# Nanobody substitutions against a Lipomyces ABM domain protein

The target was an ABM domain-containing protein from Lipomyces, possibly a single domain of it. Its site spanned helices, strands and loops, mixing aromatic and aliphatic residues with acidic and basic patches.

Target sequence: MTSTPLFMPPYYAVIFTSLLPEHSEEYGETSNEIYELAQGRPGFLGVDSVRDAGGQGATISYWRTEDDVTNFRKLATHRHAQHRGRVTFYERYEVRVAKVEKEYAWKRKEDGVGEYDKK

Starting nanobody (VHH): QVQLVESGGGVVQPGRSLRLSCAASGSTDNILKMGWYRQAPGKQRELVASIGIFLGTTNYADSVKGRFTISRDNSKNTMYLQMNSLKPEDTAVYYCYARVILEIIDFELEVENYWGQGTQVTVSS

This is the structural model for those sequences.
């Protein structure tokens, strides 16, 4: 997958970039669970995620409103101090929140001619 | 912190039914999933059924599929396991569990499992 379908701006993108030096079975299990969790939430539009062989990755989730992002995070108890090490599978990560004002998509069709999808 | 209290266990004849209940209390707003494990004498604890809190997605062990039904009262933090057509091999201590969301960082979860004390189910002639 190279891109998420268009969602009609404005909406919000939460951009998570990271370095995961070694993945664990615990990482894989929680990845499935968060995808299921997000699909039930108000305002969730989609997610794109990639990771290269060296562990560098990016996950971008898409939400209708900024409040939808906030409400999703409120599902957690936020017990950071006790569990900081277990949340940190990563060597490092960064989170950025962006408002998407405009979008378009292009796709190469089977006959080699591209087609724009504009919303 | 979440506390779980099971009820509804007992001794029944094969072919009969029991309904287990699990009441959750404490910090229950952050529960992702609830379910039942069981442990028969001399065996490892095994998943019986689970239910996701937000989508209601259910999962069942093959050995109970079609006979057991997991459900939840949406207005309460109480989960039920309806056990029909009980067999001697269903004899076990049944444990309720809750999987709690500790943190969300974008699309990464930290979770913790909480367990009840267990309730005995015995199916015998």
């Amino acid at each position: 997958m190279t891109s998420t379908p268009l969602f009609m701006p404005p909406y919000y993108a939460v951009i998570f970039t990271s370095l995961l030096p070694e993945h664990s079975e615990e990482y894989g299990e929680t990845s499935n669970e968060i995808y299921e969790l997000a699909q039930g939430r108000p305002g969730f539009l989609g997610v794109d995620s990639v990771r290269d062989a060296g562990g560098q990755g990016a996950t971008i989730s898409y939400w209708r409103t900024e409040d939808d992002v906030t409400n999703f995070r409120k599902l957690a108890t936020h017990r950071h101090a006790q569990h900081r090490g277990r949340v940190t599978f990563y060597e490092r990560y960064e989170v950025r929140v962006a408002k998407v004002e405009k979008e378009y998509a292009w796709k190469r069709k089977e006959d080699g001619v591209g087609e724009y999808d504009k919303k | 912190q979440v506390q779980l209290v099971e009820s509804g266990g007992g001794v029944v004849q094969p072919g009969r039914s029991l309904r287990l209940s699990c009441a959750a209390s404490g910090s229950t707003d952050n529960i992702l999933k609830m379910g039942w494990y069981r442990q028969a004498p001399g065996k490892q604890r095994e998943l019986v059924a689970s239910i996701g809190i937000f989508l209601g997605t259910t999962n069942y062990a093959d050995s109970v599929k079609g006979r057991f039904t997991i459900s939840r009262d949406n207005s309460k933090n109480t989960m039920y396991l309806q056990m029909n057509s009980l067999k001697p091999e269903d004899t076990a201590v049944y444990y309720c569990y809750a999987r709690v969301i500790l943190e969300i960082i974008d699309f990464e979860l930290e979770v913790e499992n909480y367990w009840g004390q267990g309730t005995q189910v015995t199916v015998s002639s």

Structures and effects on binding were all computed by a predictive model, and none was measured. Numbering is sequential along each chain and follows no antibody scheme. Each variant carried substitutions in the nanobody and was compared with the reference, the best design up to that point.

## 1. L109F+E110W

L109F+E110W greatly reduced predicted binding. In the reference, CDR3 residue L109 lay against target E33 and I34, and its neighbor E110 against target R86. The variant could not be placed reliably, and the two enlargements could not be judged separately.

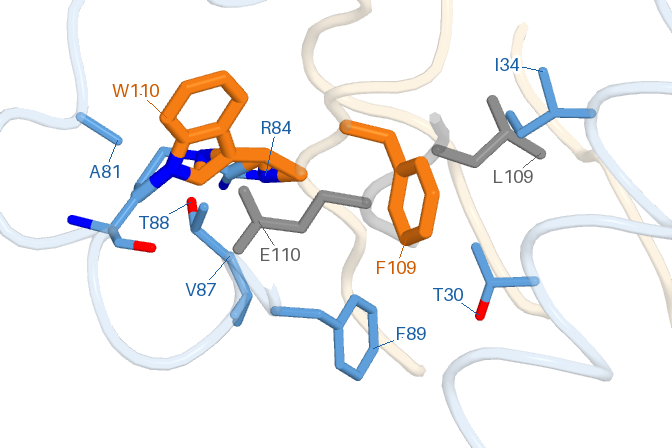
L109F+E110W near target I34, V87 and F89, with old side chains gray, new ones orange and target residues blue. Throughout, dashed lines are the polar contacts of just the one model drawn; a bond that most other predictions lack is treated as absent in the text.

## 2. L109F

L109F alone was strongly disfavored by the calculation. Leucine's contacts with target E33 and I34 gave way to an uncertain binding mode. The rigid ring may have been hard to accommodate with the surrounding loops as they stood.

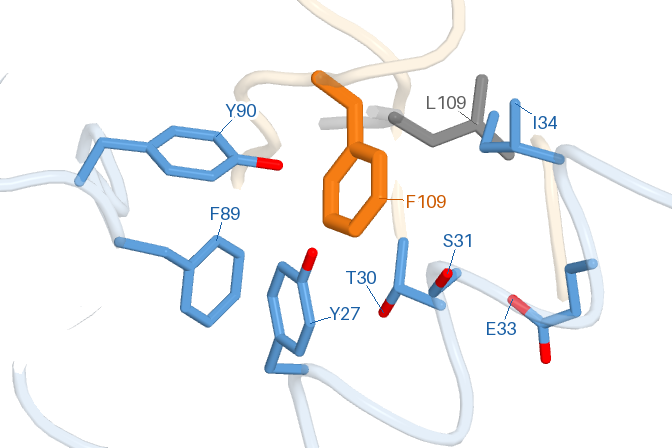
L109F with target Y27, E33, I34 and F89.

## 3. D29G+V100Y

With D29G+V100Y, predicted binding was essentially unchanged. CDR1 position 29 only grazed target L75 as either residue. In CDR3, tyrosine rested more fully on target T77 than valine had, without a net benefit, so the starting design remained the reference.

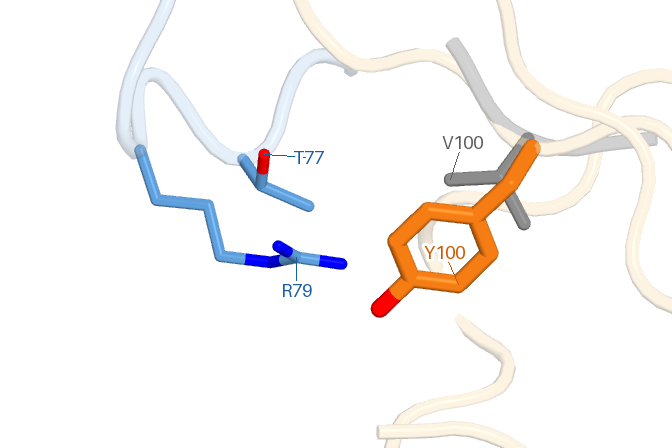
V100Y beside target T77 and R79.

## 4. R99E+I105R

R99E+I105R was expected to hurt badly. In CDR3, R99 had formed salt bridges with target E29 and E33, while I105 had leaned on target F16 and Y93. No dependable complex emerged. An acid facing acids and a charge among aromatic rings were both plausible causes.

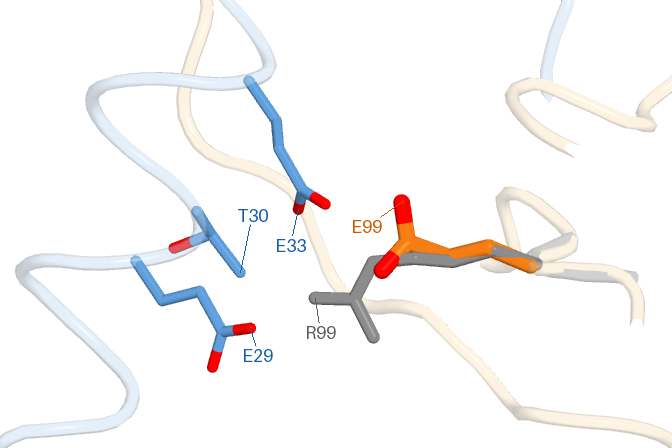
R99E overlaid on the reference pose, with target E29, T30 and E33.

## 5. L102I+E108A

L102I+E108A improved predicted binding and became the reference. CDR3 position 102 kept its backbone hydrogen bond to target H78. Position 108 retained target Y90 and added F16, and binder I104 gained contact with target R73. Alanine may have suited those aromatic surroundings better than glutamate, although this variant did not isolate either substitution.

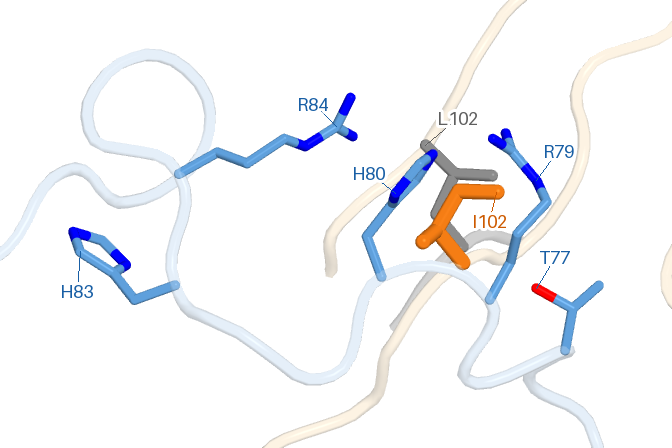
L102I near target T77, R79 and H80.

## 6. T57I+I102L

The calculation was indifferent to T57I+I102L, and neither was kept. CDR2 position 57, previously without a steady partner, reached target E36, while leucine at 102 preserved the backbone bond to target H78. Binder K33 gained packing against target E33, but binder E103 lost a salt bridge to target R73. Gains and losses may have cancelled.

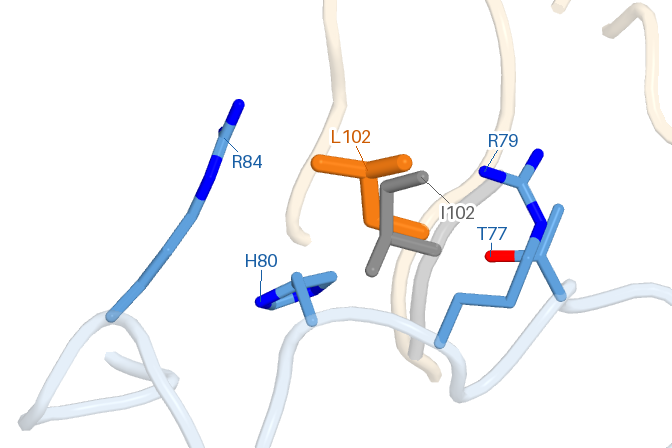
I102L near target T77, R79, H80 and R84.

## 7. F54W+D106W

F54W+D106W sharply reduced predicted binding. F54 in CDR2 had touched target L37 and L75. D106 in CDR3 had sat against target V14 and F16 and hydrogen-bonded to S61. Tryptophan may have been too bulky at either position, but the variant's placement was too uncertain to tell.

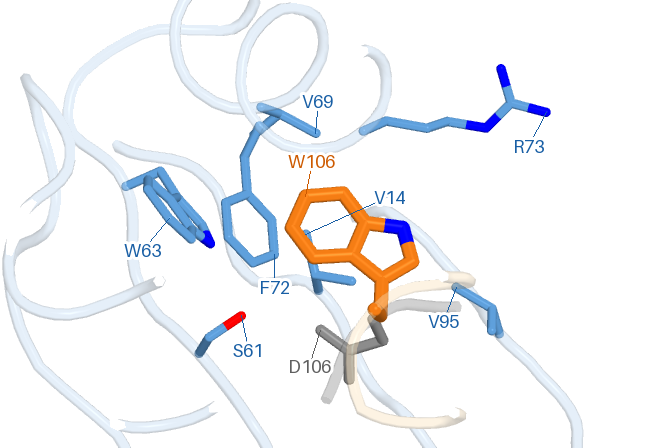
D106W among target V14, S61, W63 and F72.

## 8. R99N

R99N was heavily disfavored by the calculation. Short, neutral asparagine could not reproduce arginine's salt bridges to target E29 and E33, and no reliable arrangement was found. This single substitution suggested that the acidic helix needed a long, positively charged partner.

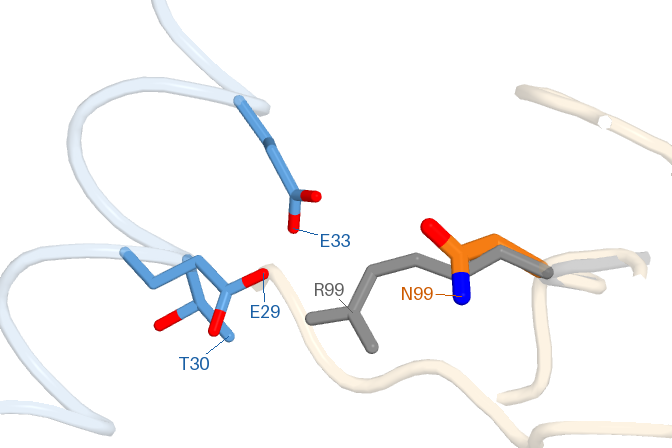
R99N overlaid on the reference pose, with target E29, T30 and E33.

## 9. D106G

D106G was expected to help and was carried forward. Aspartate's packing and its hydrogen bond to target S61 disappeared, leaving glycine only brushing target V14, F16, F72 and V95. Burying a carboxylate in this largely nonpolar area probably cost more than the hydrogen bond repaid. Glycine may also have let CDR3 bend more easily.

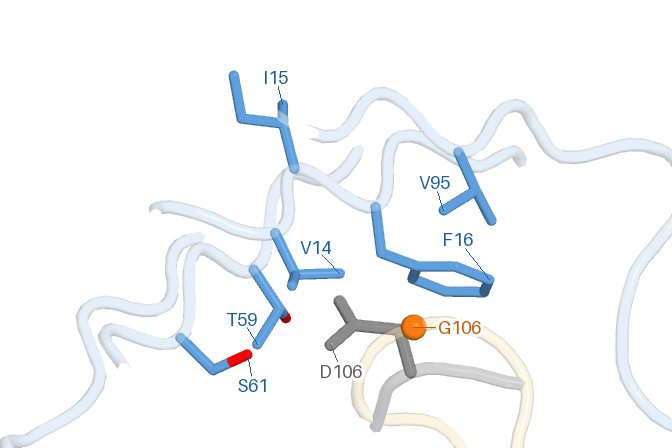
D106G with target V14, F16, S61 and V95.

## 10. G52T+L109F

G52T+L109F was favored by the calculation and became the reference. Where glycine had no steady contact, T52 in CDR2 met target E29 and E33 and hydrogen-bonded to the latter. Binder position 109 went from touching target E33 and I34 to nestling among Y27, T30, S31, I34 and F89. Binder K33 moved its salt bridge from target E33 to E29.

L109F had been strongly disfavored in variant 2, so its effect appeared to depend on context. T52, the CDR3 substitutions adopted since, or both may have allowed the ring to fit.

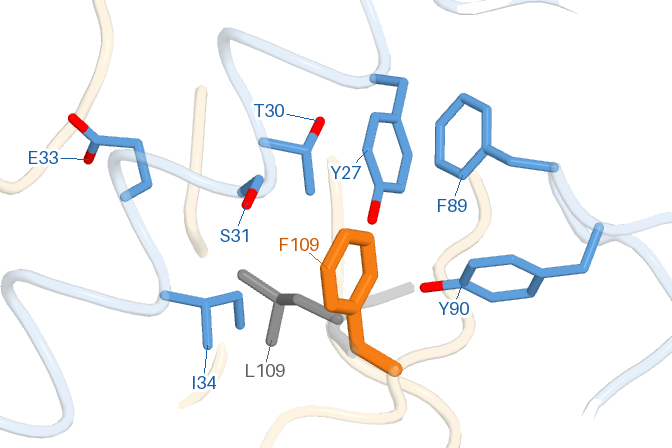
L109F among target Y27, T30, S31, I34 and F89.

## 11. L55M

L55M left predicted binding about the same and was not adopted. Both CDR2 side chains lay along target N32, E33 and E36. The hydrogen bond to target E33 involved backbone and survived, consistent with tolerance for a similarly sized nonpolar residue.

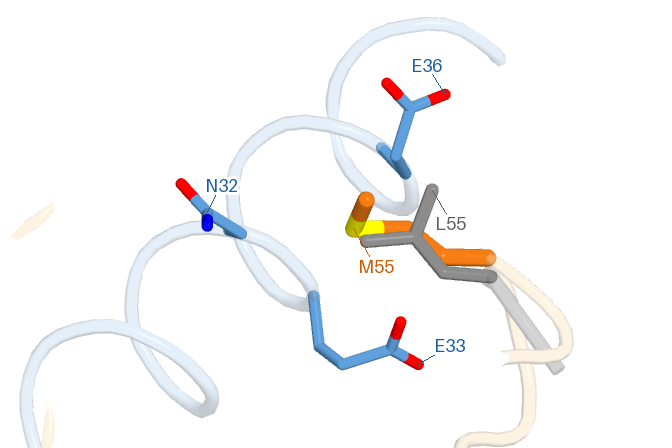
L55M beside target N32, E33 and E36.

## 12. I102L

I102L on its own reduced predicted binding, so isoleucine stayed. The backbone bond to target H78 persisted, and the local contacts did not explain the loss. Farther away, binder K33 switched back to target E33, and binder T52 lost target E29. Isoleucine's branching may have helped set the loop's shape. In variant 6, T57I or the different background could have masked this preference.

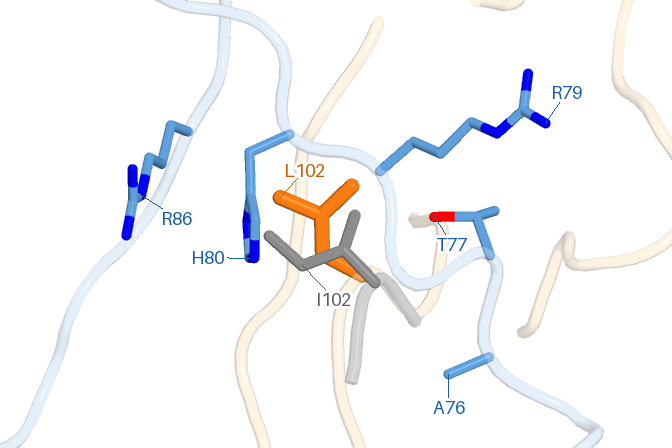
I102L with target A76, T77, R79 and H80.

## 13. E110Q+Y114H

E110Q+Y114H was roughly neutral in the calculation, and the reference stood. Glutamine replaced the salt bridge to target R86 with a hydrogen bond and kept the bond to target Y93. Binder position 114 lost marginal contacts with target T77 and R79, and binder R99 lost its bridge to target E29. Hydrogen bonding without charge seemed sufficient at 110.

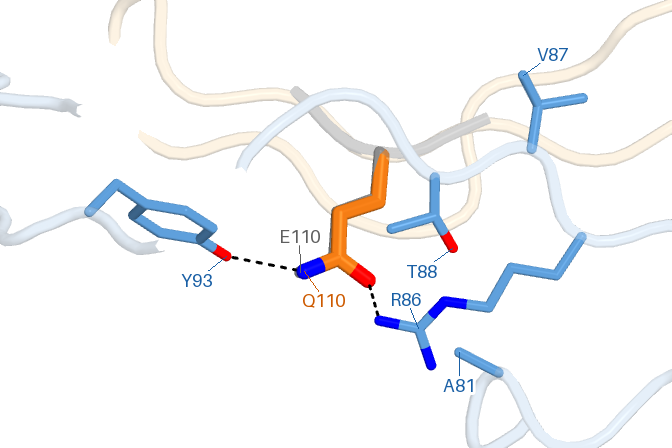
E110Q near target R86 and Y93.

## 14. G106P+V111I

G106P+V111I was expected to hurt and was set aside. Proline pressed on target W63 and F72, which glycine had only skimmed. Binder position 111 kept target F89 and added E26 and V87, with a backbone bond to V87. However, binder N30 lost its hydrogen bond to target L75, and binder F54 and I101 lost packing on target E33 and A76, respectively. A stiffer or bulkier CDR3 may have gained local contacts at the expense of the wider fit.

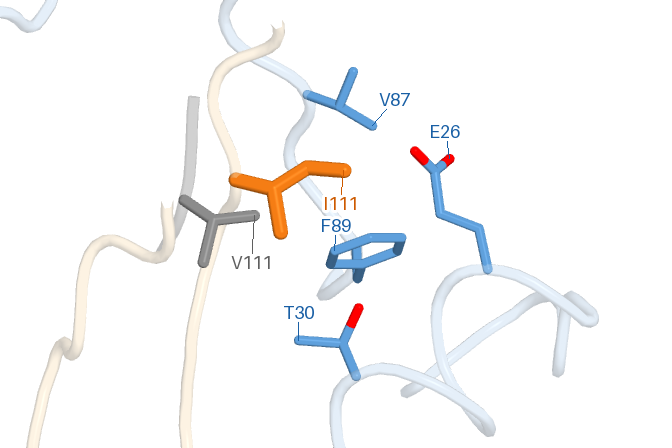
V111I with target E26, T30, V87 and F89.

## 15. I101Q+I104D

With I101Q+I104D, predicted binding was greatly reduced. Binder I101 had contacted target I34 and A76 and shared a backbone bond with T77, while binder I104 had lain against target I34, F72 and R73. The variant had no trustworthy pose. Polar replacements probably disrupted this hydrophobic packing, though their separate effects were unknown.

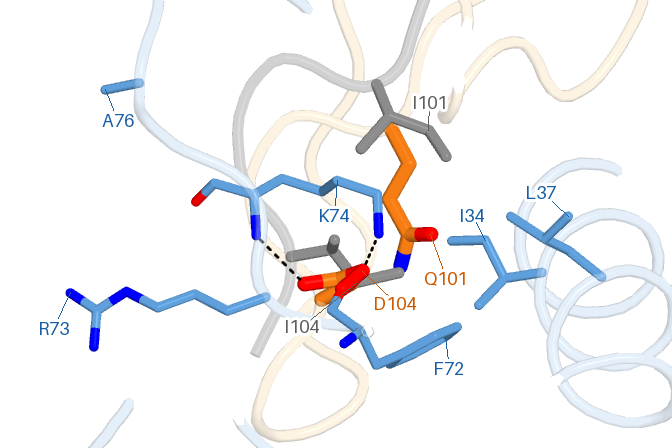
I101Q+I104D among target I34, F72, R73 and A76.

## 16. K33H+R99H

The calculation strongly disfavored K33H+R99H. Binder position 33 traded its salt bridge with target E29 for packing and a hydrogen bond with target E33. Binder R99 had bridged to target E26 and E29 and hydrogen-bonded to T30, whereas histidine scarcely reached E26. Binder T52 and I53 also lost hydrogen bonds to target E33. Shorter and mostly uncharged, histidine was probably a poor match for the acidic helix.

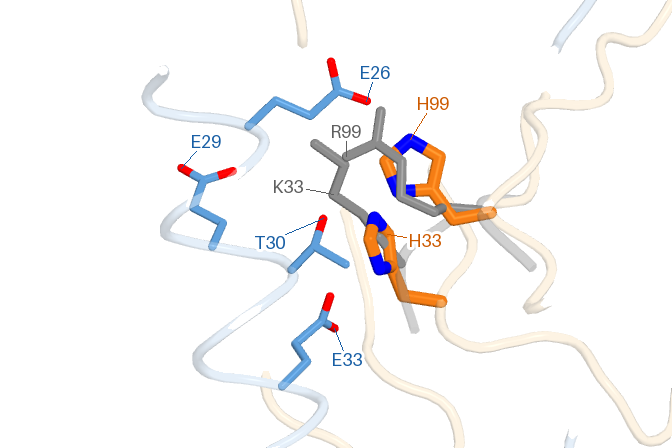
K33H+R99H facing target E26, E29, T30 and E33.

## The final design and the target's preferences

Variant 10 was the best overall, carrying G52T+L102I+D106G+E108A+L109F. Its predicted binding was far better than that of the starting design, and its interface was modelled with confidence.

Final nanobody: QVQLVESGGGVVQPGRSLRLSCAASGSTDNILKMGWYRQAPGKQRELVASITIFLGTTNYADSVKGRFTISRDNSKNTMYLQMNSLKPEDTAVYYCYARVIIEIIGFAFEVENYWGQGTQVTVSS

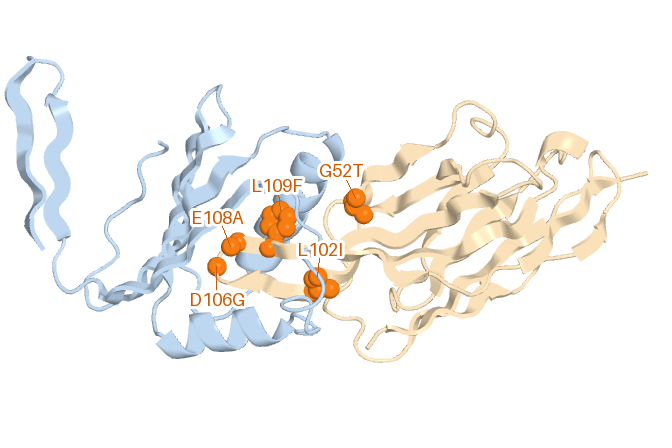
The final complex, with the target pale blue, the binder pale orange and side chains differing from the start as orange spheres.

The predictions favored long, positive side chains facing target E26 and E29, most clearly binder R99, with K33 alongside. CDR2 met target E33 through T52 and backbone hydrogen bonds, and accepted leucine or methionine at 55.

Around target I34 and the nearby aromatics, the favored CDR3 was hydrophobic, with I101, I104, F107 and F109. Binder F107 was never varied but sat among target I34, Y35, F44 and V47, while F109 was favored only in combination with other substitutions. The calculation also preferred small, uncharged residues at binder 106 and, less certainly, 108. It favored isoleucine over leucine at 102, where the backbone paired with target H78, and accepted glutamate or glutamine at 110 opposite target R86.

The predictions argued against removing the charge at binder 99 or burying an acid at 106. Paired substitutions also cautioned against polar residues at 101 and 104, arginine at 105, and tryptophan or proline at 106.